Student: The target is a bacterial YCII-related domain-containing protein, with this sequence: MEYVMLIFESPADFEARTEERGEPFRGAWRAYFQAMVDAGVYVDGRPLHAGARGTTIRVRGGKRQVEDGPYADTKEQLAGFIVFELPSLDAALDWAARCPSAASGTVEVRPVDAGIHAAMTG

The starting design is a 66-residue minibinder: SAADDAHRLFRRLLREARHMGPEDRQEFLDLLVDHFMDFWFGEDPDGAMARLEREAERFRARRRRR

Predicted complex (target, then binder):
């Protein structure tokens, strides 16, 4: 069964992605990613730019409303996602707890809706 | 897009690794992880994927000579 980890990070974690002083964070991510591929559970994933680079859109009465920034402007913002192939929610939570961003931010786990996903990708 | 192409390349290489013997698989996965880190956290993701493609081809060539 596929589970998605939605990874939320503080501004400090976003900065650690590219700064030399962020090496411990990147090293922890390398170890985590290595563990995922060694276990054969990694399916997919993408890092996202910080929410300040985002744009939101909604349509009301046929009119587009476009605003700069993320929909949820919070201290921890969506930073990326990873999809796992795992046998249970408990296994997914075990993997989520090992995520470096779970220690300094938050990881939200959701099962993938296989029925809708299969219909869309068909 | 170039980012989508790079992601498809990475996933294809992960699938290829599943068909290798254990020692070759581990060596190949280690190579993939190094270049994925450059892609995920680096400033030049397209360059990281081009380097990964070249190193994967070098890896295949070494296996064929054995």
């Amino acid at each position: 069964m596929e589970y998605v980890m939605l990874i939320f990070e503080s501004p400090a974690d976003f900065e650690a992605r590219t700064e030399e002083r962020g090496e411990p964070f990147r090293g922890a991510w390398r170890a985590y990613f290595q563990a995922m591929v060694d276990a054969g559970v990694y399916v997919d994933g993408r890092p996202l730019h910080a929410g300040a680079r985002g744009t939101t859109i909604r349509v009301r009465g046929g009119k587009r409303q476009v605003e700069d920034g993320p929909y949820a402007d919070t201290k921890e913002q969506l930073a990326g996602f990873i999809v796992f192939e795992l046998p249970s929610l408990d296994a997914a939570l075990d993997w989520a707890a090992r995520c470096p961003s779970a220690a300094s931010g938050t990881v939200e786990v959701r099962p993938v809706d296989a029925g809708i996903h299969a219909a869309m990708t068909g | 897009s170039a980012a989508d192409d790079a992601h498809r390349l990475f996933r294809r290489l992960l699938r290829e690794a599943r068909h290798m013997g254990p020692e070759d698989r581990q060596e190949f996965l280690d190579l993939l992880v190094d270049h994925f880190m450059d892609f995920w956290f680096g400033e030049d993701p397209d360059g990281a994927m081009a380097r990964l493609e070249r190193e994967a081809e070098r890896f295949r060539a070494r296996r064929r000579r054995r």

How does it sit on the target?

Tutor: The structures and binding outcomes we discuss are all computed from models of the complex, and none is measured. The binder's first helix puts His7 against target Asp44, Phe10 against Tyr42, and Leu14 against Val37 and Tyr42. Its second helix lays Leu29, Val33, Phe36 and Met37 along the target helix spanning Arg26 to Val37, while binder Asp34 forms a salt bridge with target Arg30. Further along, binder Trp40 covers target Gly45, Arg46 and Pro47, and binder Phe41 meets target Arg17, Arg26 and Trp29.

Student: What do the binder substitutions R18Q and F36T do?

Tutor: Computed binding goes down. Binder Arg18 only grazes target Gly40, whereas binder Phe36 packs on target Phe33. Losing that aromatic contact to a small polar threonine is a plausible cause, but the variant has no reliable pose to confirm it.

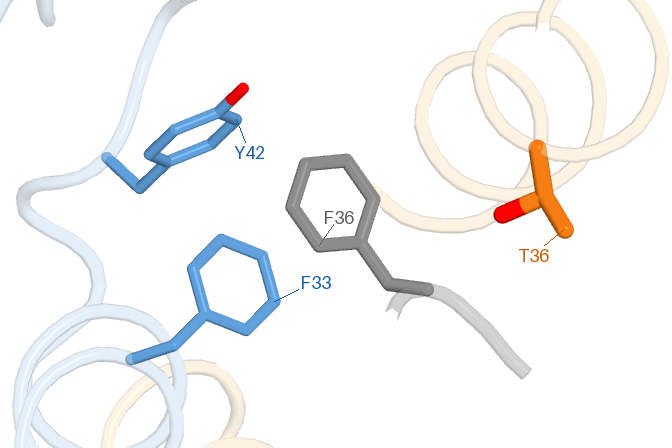
F36T near target Phe33 and Tyr42, overlaid on the earlier pose, with the old side chain gray, the new one orange and target residues blue. These views use one predicted model apiece and draw its polar contacts as dashes; the text goes by what most predictions agree on, which may be fewer bonds.

Student: What about H7K with D34Y?

Tutor: The variant ranks worse and cannot be placed confidently. Binder His7 hydrogen-bonds to target Asp44, and binder Asp34 pairs with target Arg30. Tyrosine lacks the charge for that salt bridge, though either substitution could be responsible.

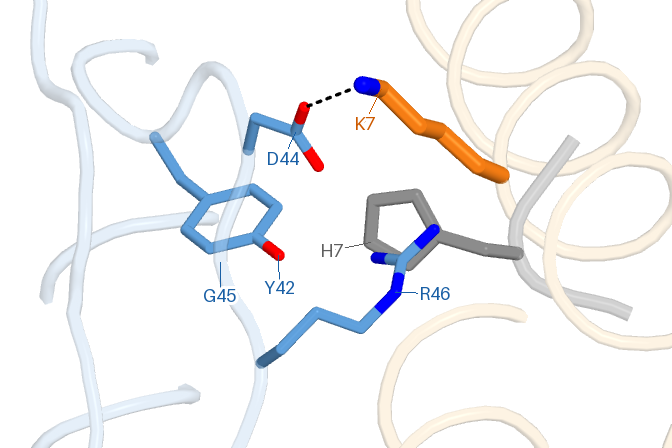
H7K with target Tyr42, Asp44, Gly45 and Arg46.

Student: And F10R with F36Y?

Tutor: It underperforms in silico. These binder phenylalanines rest on target Tyr42 and Phe33, respectively. A charge or a hydroxyl may be costly to bury against those rings, but the new pose is too uncertain to tell.

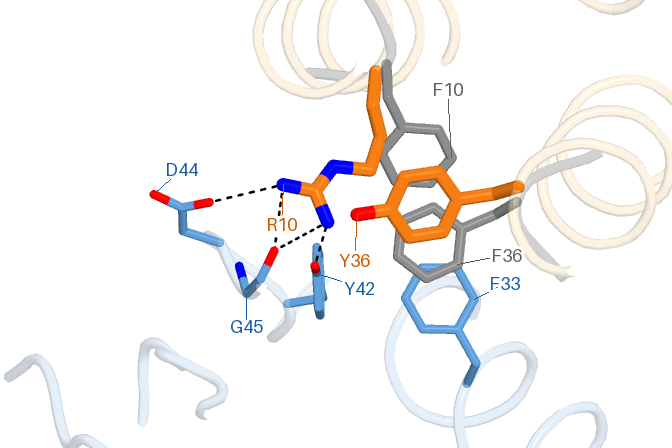
F10R and F36Y with target Phe33, Tyr42, Asp44 and Gly45.

Student: How does H7Q with R11K fare?

Tutor: Computed binding is about level. Binder Gln7 trades histidine's hydrogen bond to target Asp44 for bonds to Tyr42 and the Gly45 backbone, and packs on Asp44 and Arg46. Binder Lys11 rests on target Val43, which arginine only brushes. This edge seems to accept different polar arrangements. The start remains the incumbent, our best design so far.

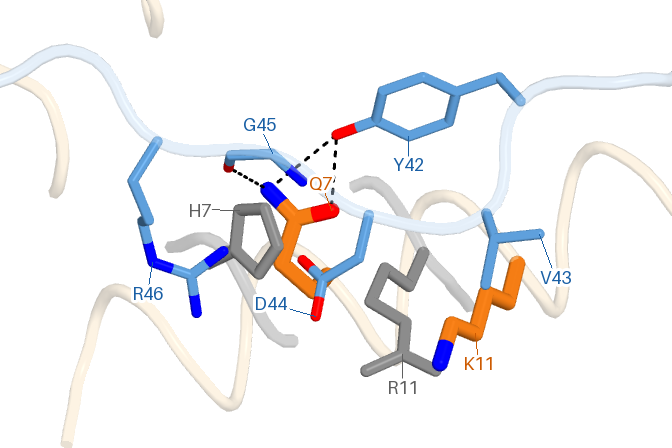
H7Q and R11K with target Tyr42, Val43, Asp44, Gly45 and Arg46.

Student: What happens with V33I and F41L, in the second helix?

Tutor: They rank worse, with no dependable pose. Binder Val33 nestles among target Arg30, Phe33 and Gln34, where an extra carbon might crowd it. Leucine at binder position 41 also lacks the flat ring that lies against target Arg17, Arg26 and Trp29.

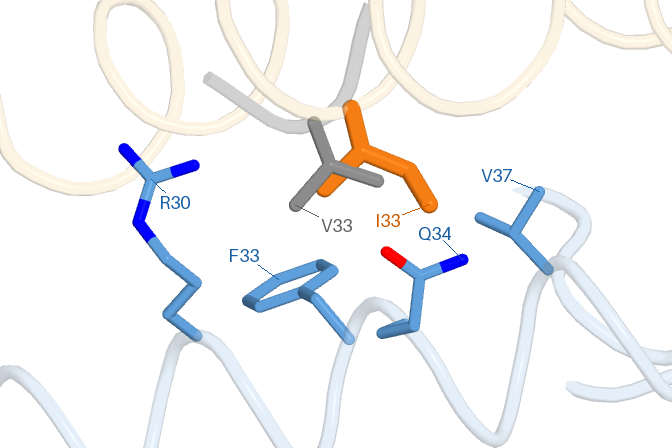
V33I with target Arg30, Phe33, Gln34 and Val37.

Student: And R25N, D34A and F36I together?

Tutor: Computed binding drops, and the placement is uncertain. Binder Arg25 hardly reaches target Asp38, so the likelier costs are removing the charge paired with target Arg30 and the ring on target Phe33. Their effects cannot be separated here.

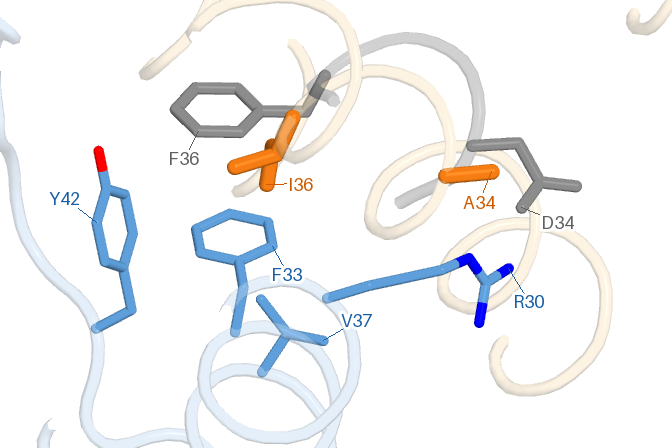
F36I and D34A, overlaid on the earlier pose, with target Arg30, Phe33, Val37 and Tyr42.

Student: Suppose V33I comes with F41Y?

Tutor: That also ranks worse, without a trustworthy pose. Tyrosine keeps the binder's ring but adds a hydroxyl at the site beside target Trp29. Since V33I is shared with the leucine variant, it could account for both results.

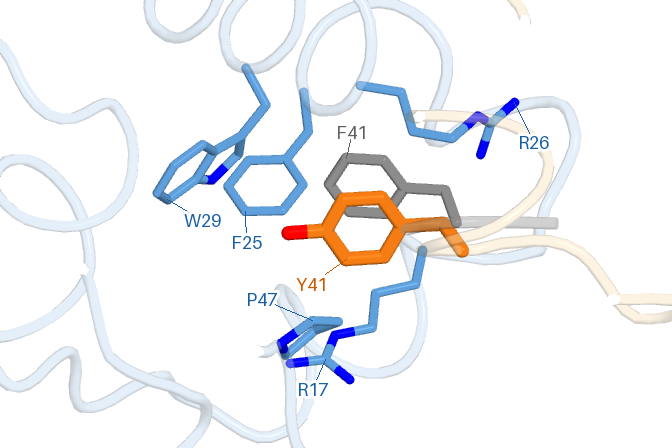
F41Y with target Arg17, Phe25, Arg26, Trp29 and Pro47.

Student: What of F10M, R11K and V33L?

Tutor: The variant underperforms in silico and has no clear placement. R11K appeared earlier without a net cost, so suspicion falls on the other two. Methionine replaces the binder's ring on target Tyr42 with a flexible chain, and leucine adds bulk against the target helix.

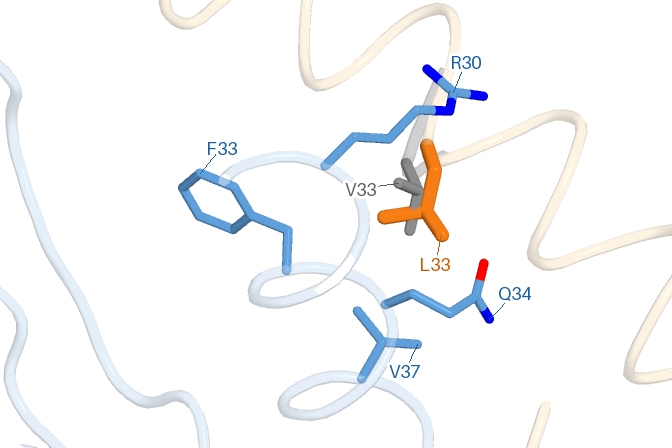
V33L with target Arg30, Phe33, Gln34 and Val37.

Student: What do Q26K and E43L do?

Tutor: Computed binding goes up sharply, and this becomes the incumbent. In the binder's loop, Glu43 has no lasting target contact, but Leu43 packs on target Thr18, plausibly extending the nonpolar patch beside binder Phe41. Binder Lys26 gives up glutamine's faint touch on target Gln34 and Asp38.

Elsewhere, binder His7 stops packing on target Asp44 and gains hydrogen bonds to Arg46 and the Gly45 backbone. Binder Val33 loses target Arg30, and binder Arg11 approaches the similarly charged target Arg46. Leu43 is an appealing explanation, but it is not isolated.

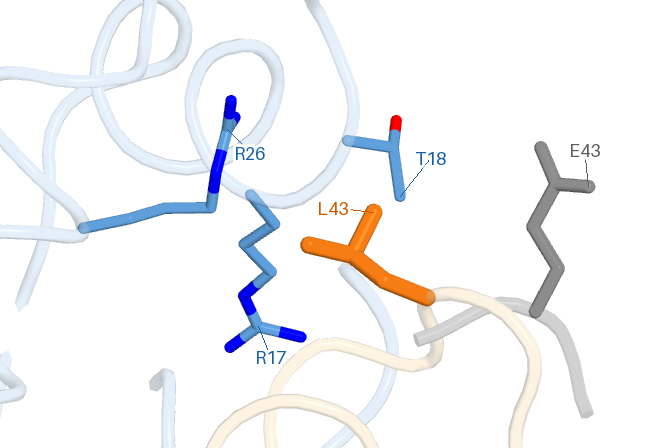
E43L with target Arg17, Thr18 and Arg26.

Student: From there, what about F41L and L43T?

Tutor: The variant ranks far worse. Binder Leu41 merely grazes target Arg26, losing the ring's packing on Arg17 and Trp29, and binder Thr43 has no steady hold on target Thr18. Binder Leu14 and Met37 also lose target Val37 and Trp29, respectively. Shrinking both side chains seems to loosen the wider interface.

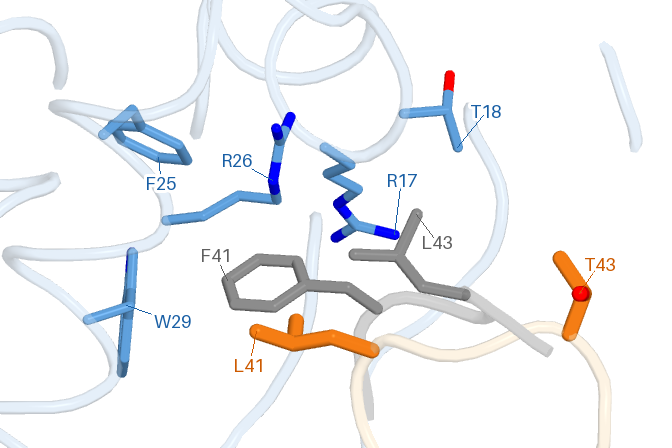
F41L and L43T with target Arg17, Thr18, Phe25, Arg26 and Trp29.

Student: And H7A with D30S?

Tutor: This outperforms the incumbent in silico, and both substitutions carry forward. Binder Asp30 hydrogen-bonds to target Gln34 but lies near the negative Asp38. Serine removes that likely repulsion and hydrogen-bonds to target Arg30, including through a backbone contact.

Binder Ala7 gives up histidine's hydrogen bonds and only brushes target Gly45 and Arg46. Binder Asp4 loses its salt bridge to that arginine, while binder Arg11 is no longer close to it. Meanwhile binder Phe10, Val33 and Phe39 gain packing on target Val37, Arg30 and Pro47, respectively, although Met37 loses target Trp29. The smaller side chains may let the helices settle better.

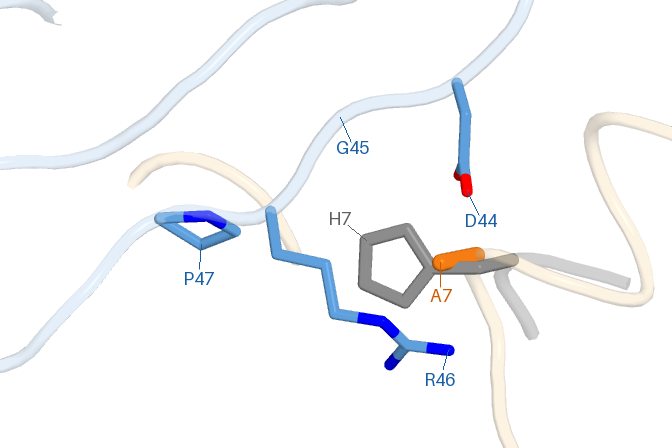
H7A with target Asp44, Gly45, Arg46 and Pro47.

Student: How do R11K and L14V compare?

Tutor: They rank about the same, so the incumbent stays. Binder Lys11 preserves arginine's salt bridge to target Asp44 but loses Val43. Binder Val14 keeps target Val37 but no longer reaches Tyr42. Retaining the charge and some nonpolar packing appears sufficient.

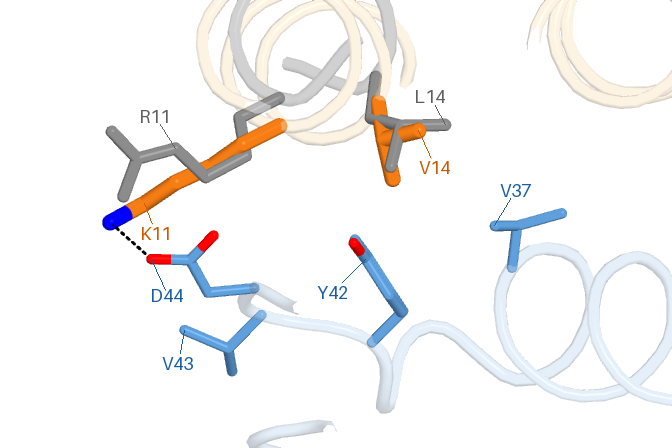
R11K and L14V with target Val37, Tyr42, Val43 and Asp44.

Student: What about D34E and F39G?

Tutor: Computed binding goes down. Despite its identical charge, the longer binder Glu34 loses the salt bridge to target Arg30, and binder Ser30 and Val33 lose that arginine too. Binder Gly39 leaves target Pro47 uncovered and may weaken the helix. Renewed contacts from binder Asp4 to target Arg46 and binder Met37 to target Trp29 apparently do not compensate.

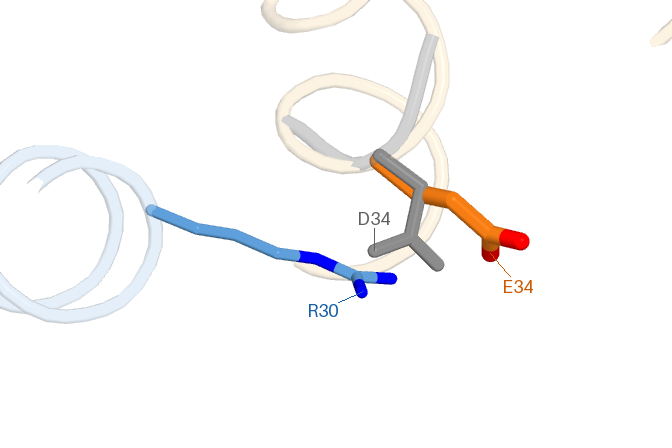
D34E with target Arg30.

Student: And A7L with L29K?

Tutor: That ranks far worse. Binder Leu7 packs on target Arg46, and binder Lys29 still packs on target Val37, but binder Phe10 loses Val37 and binder Trp40 loses target Trp29. Added bulk at position 7, or a charge beside the nonpolar valine, may disturb the fit.

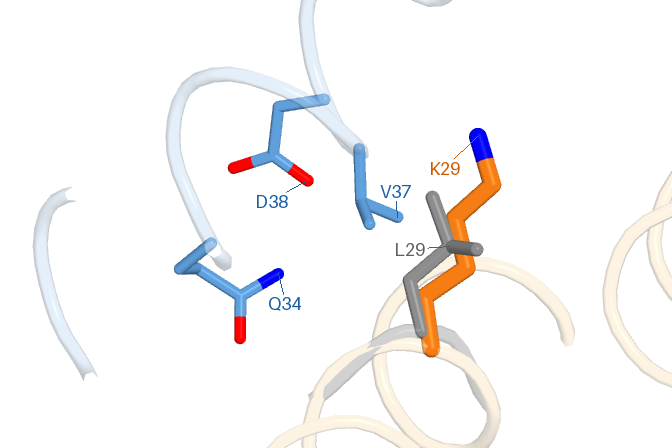
L29K with target Gln34, Val37 and Asp38.

Student: What comes of R8Q, F39Y and E55V?

Tutor: Computed binding goes up, making this the incumbent. Binder Arg8 sits near target Arg46, so neutral glutamine, which only skims it, plausibly relieves repulsion. Binder Tyr39 keeps a ring on target Pro47. Position 55, in the binder's third helix, has no steady target contact before or after. No substitution can take sole credit.

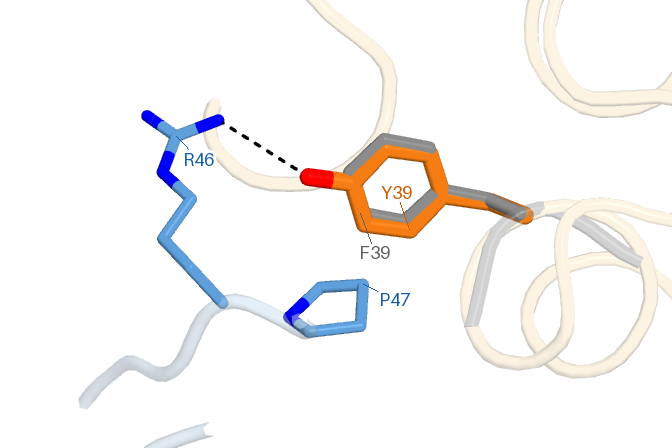
F39Y with target Arg46 and Pro47.

Student: What about Y39W and F41Y?

Tutor: The variant underperforms by a wide margin in silico. Binder Trp39 still covers target Pro47, but binder Tyr41 loses target Phe25 while keeping Arg17, Arg26 and Trp29. Between them, binder Trp40 loses target Trp29 and Ile82, although binder Met37 gains Trp29. Enlarging its neighbors may push Trp40 out of place.

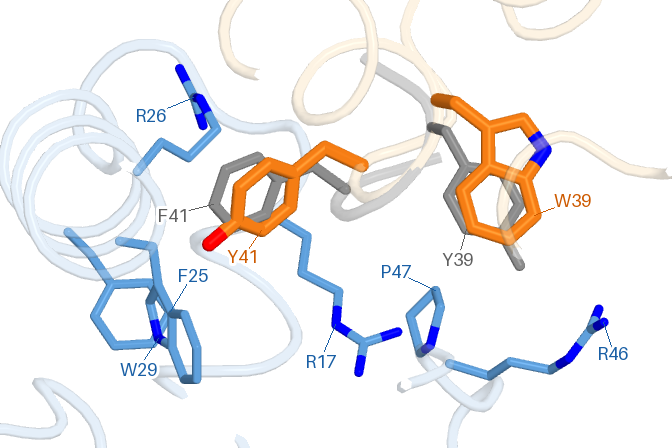
F41Y and Y39W with target Arg17, Phe25, Arg26, Trp29, Arg46 and Pro47.

Student: And R11K, P45A and E57V?

Tutor: Computed binding barely moves, and the incumbent stands. Binder Lys11 again keeps the salt bridge to target Asp44 while losing Val43. Binder positions 45 and 57, in the third helix, make no lasting target contact in either form.

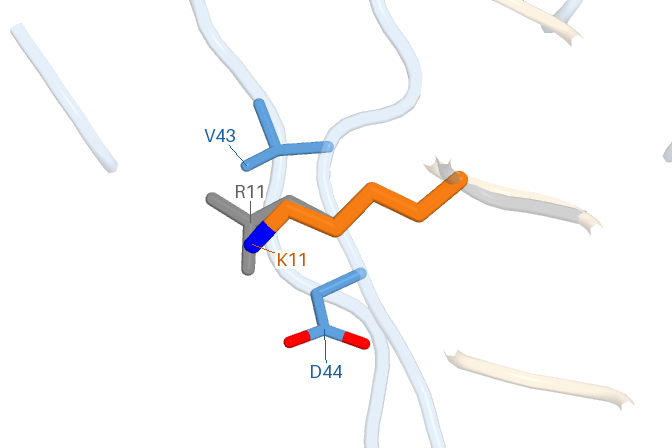
R11K with target Val43 and Asp44.

Student: How about A7W, Q8Y and Y39M?

Tutor: It ranks far worse and has no credible pose. Binder Ala7 packs on target Arg46 and Gln8 skims it, so large rings there could crowd the strand. Methionine also removes the binder's ring from target Pro47. Both explanations remain inferences.

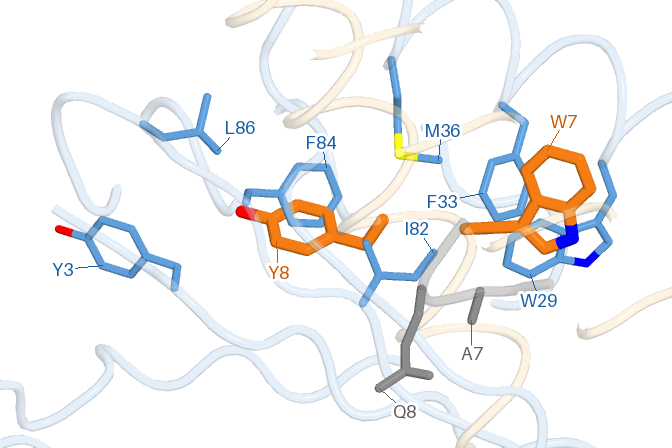
A7W and Q8Y, overlaid on the earlier pose, with target Tyr3, Trp29, Phe33, Met36, Ile82, Phe84 and Leu86.

Student: Which design is best overall?

Tutor: The one carrying H7A, R8Q, Q26K, D30S, F39Y, E43L and E55V. Its computed binding is far better than the start's, and its interface is predicted with confidence. Its sequence is: SAADDAAQLFRRLLREARHMGPEDRKEFLSLLVDHFMDYWFGLDPDGAMARLERVAERFRARRRRR

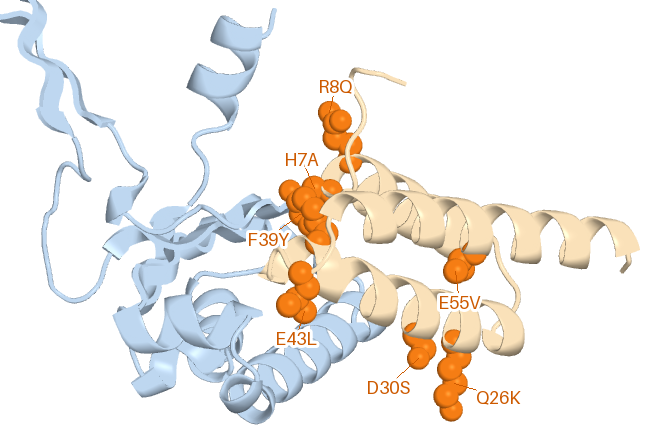
The final complex, with the target pale blue, the binder pale orange and side chains that differ from the start as orange spheres.

Student: So what does this target want from a binder?

Tutor: The predictions favor a nonpolar, aromatic core. Binder Trp40 spans target Trp29, Phe33, Gly45 to Pro47, and Ile82, while binder Phe41 meets target Arg17, Phe25, Arg26 and Trp29. Binder Phe10, Leu14, Leu29, Val33, Phe36 and Met37 cover the patch around target Phe33, Val37 and Tyr42. At the edges, they favor leucine at binder position 43 against target Thr18, and phenylalanine or tyrosine at 39 against target Pro47.

For polar contacts, they favor binder Ser30 and Asp34 at target Arg30, and arginine or lysine at binder position 11 opposite target Asp44. Near target Arg46, the best design has a salt bridge from binder Asp5, a small Ala7 and a neutral Gln8.

They argue against like charges near target Asp38 and Arg46, leucine or tryptophan at binder position 7, a charge at 29, enlarging Val33, and replacing Phe10, Asp34, Phe36 or Phe41. Because every variant combines substitutions, each of these single-position preferences is tentative.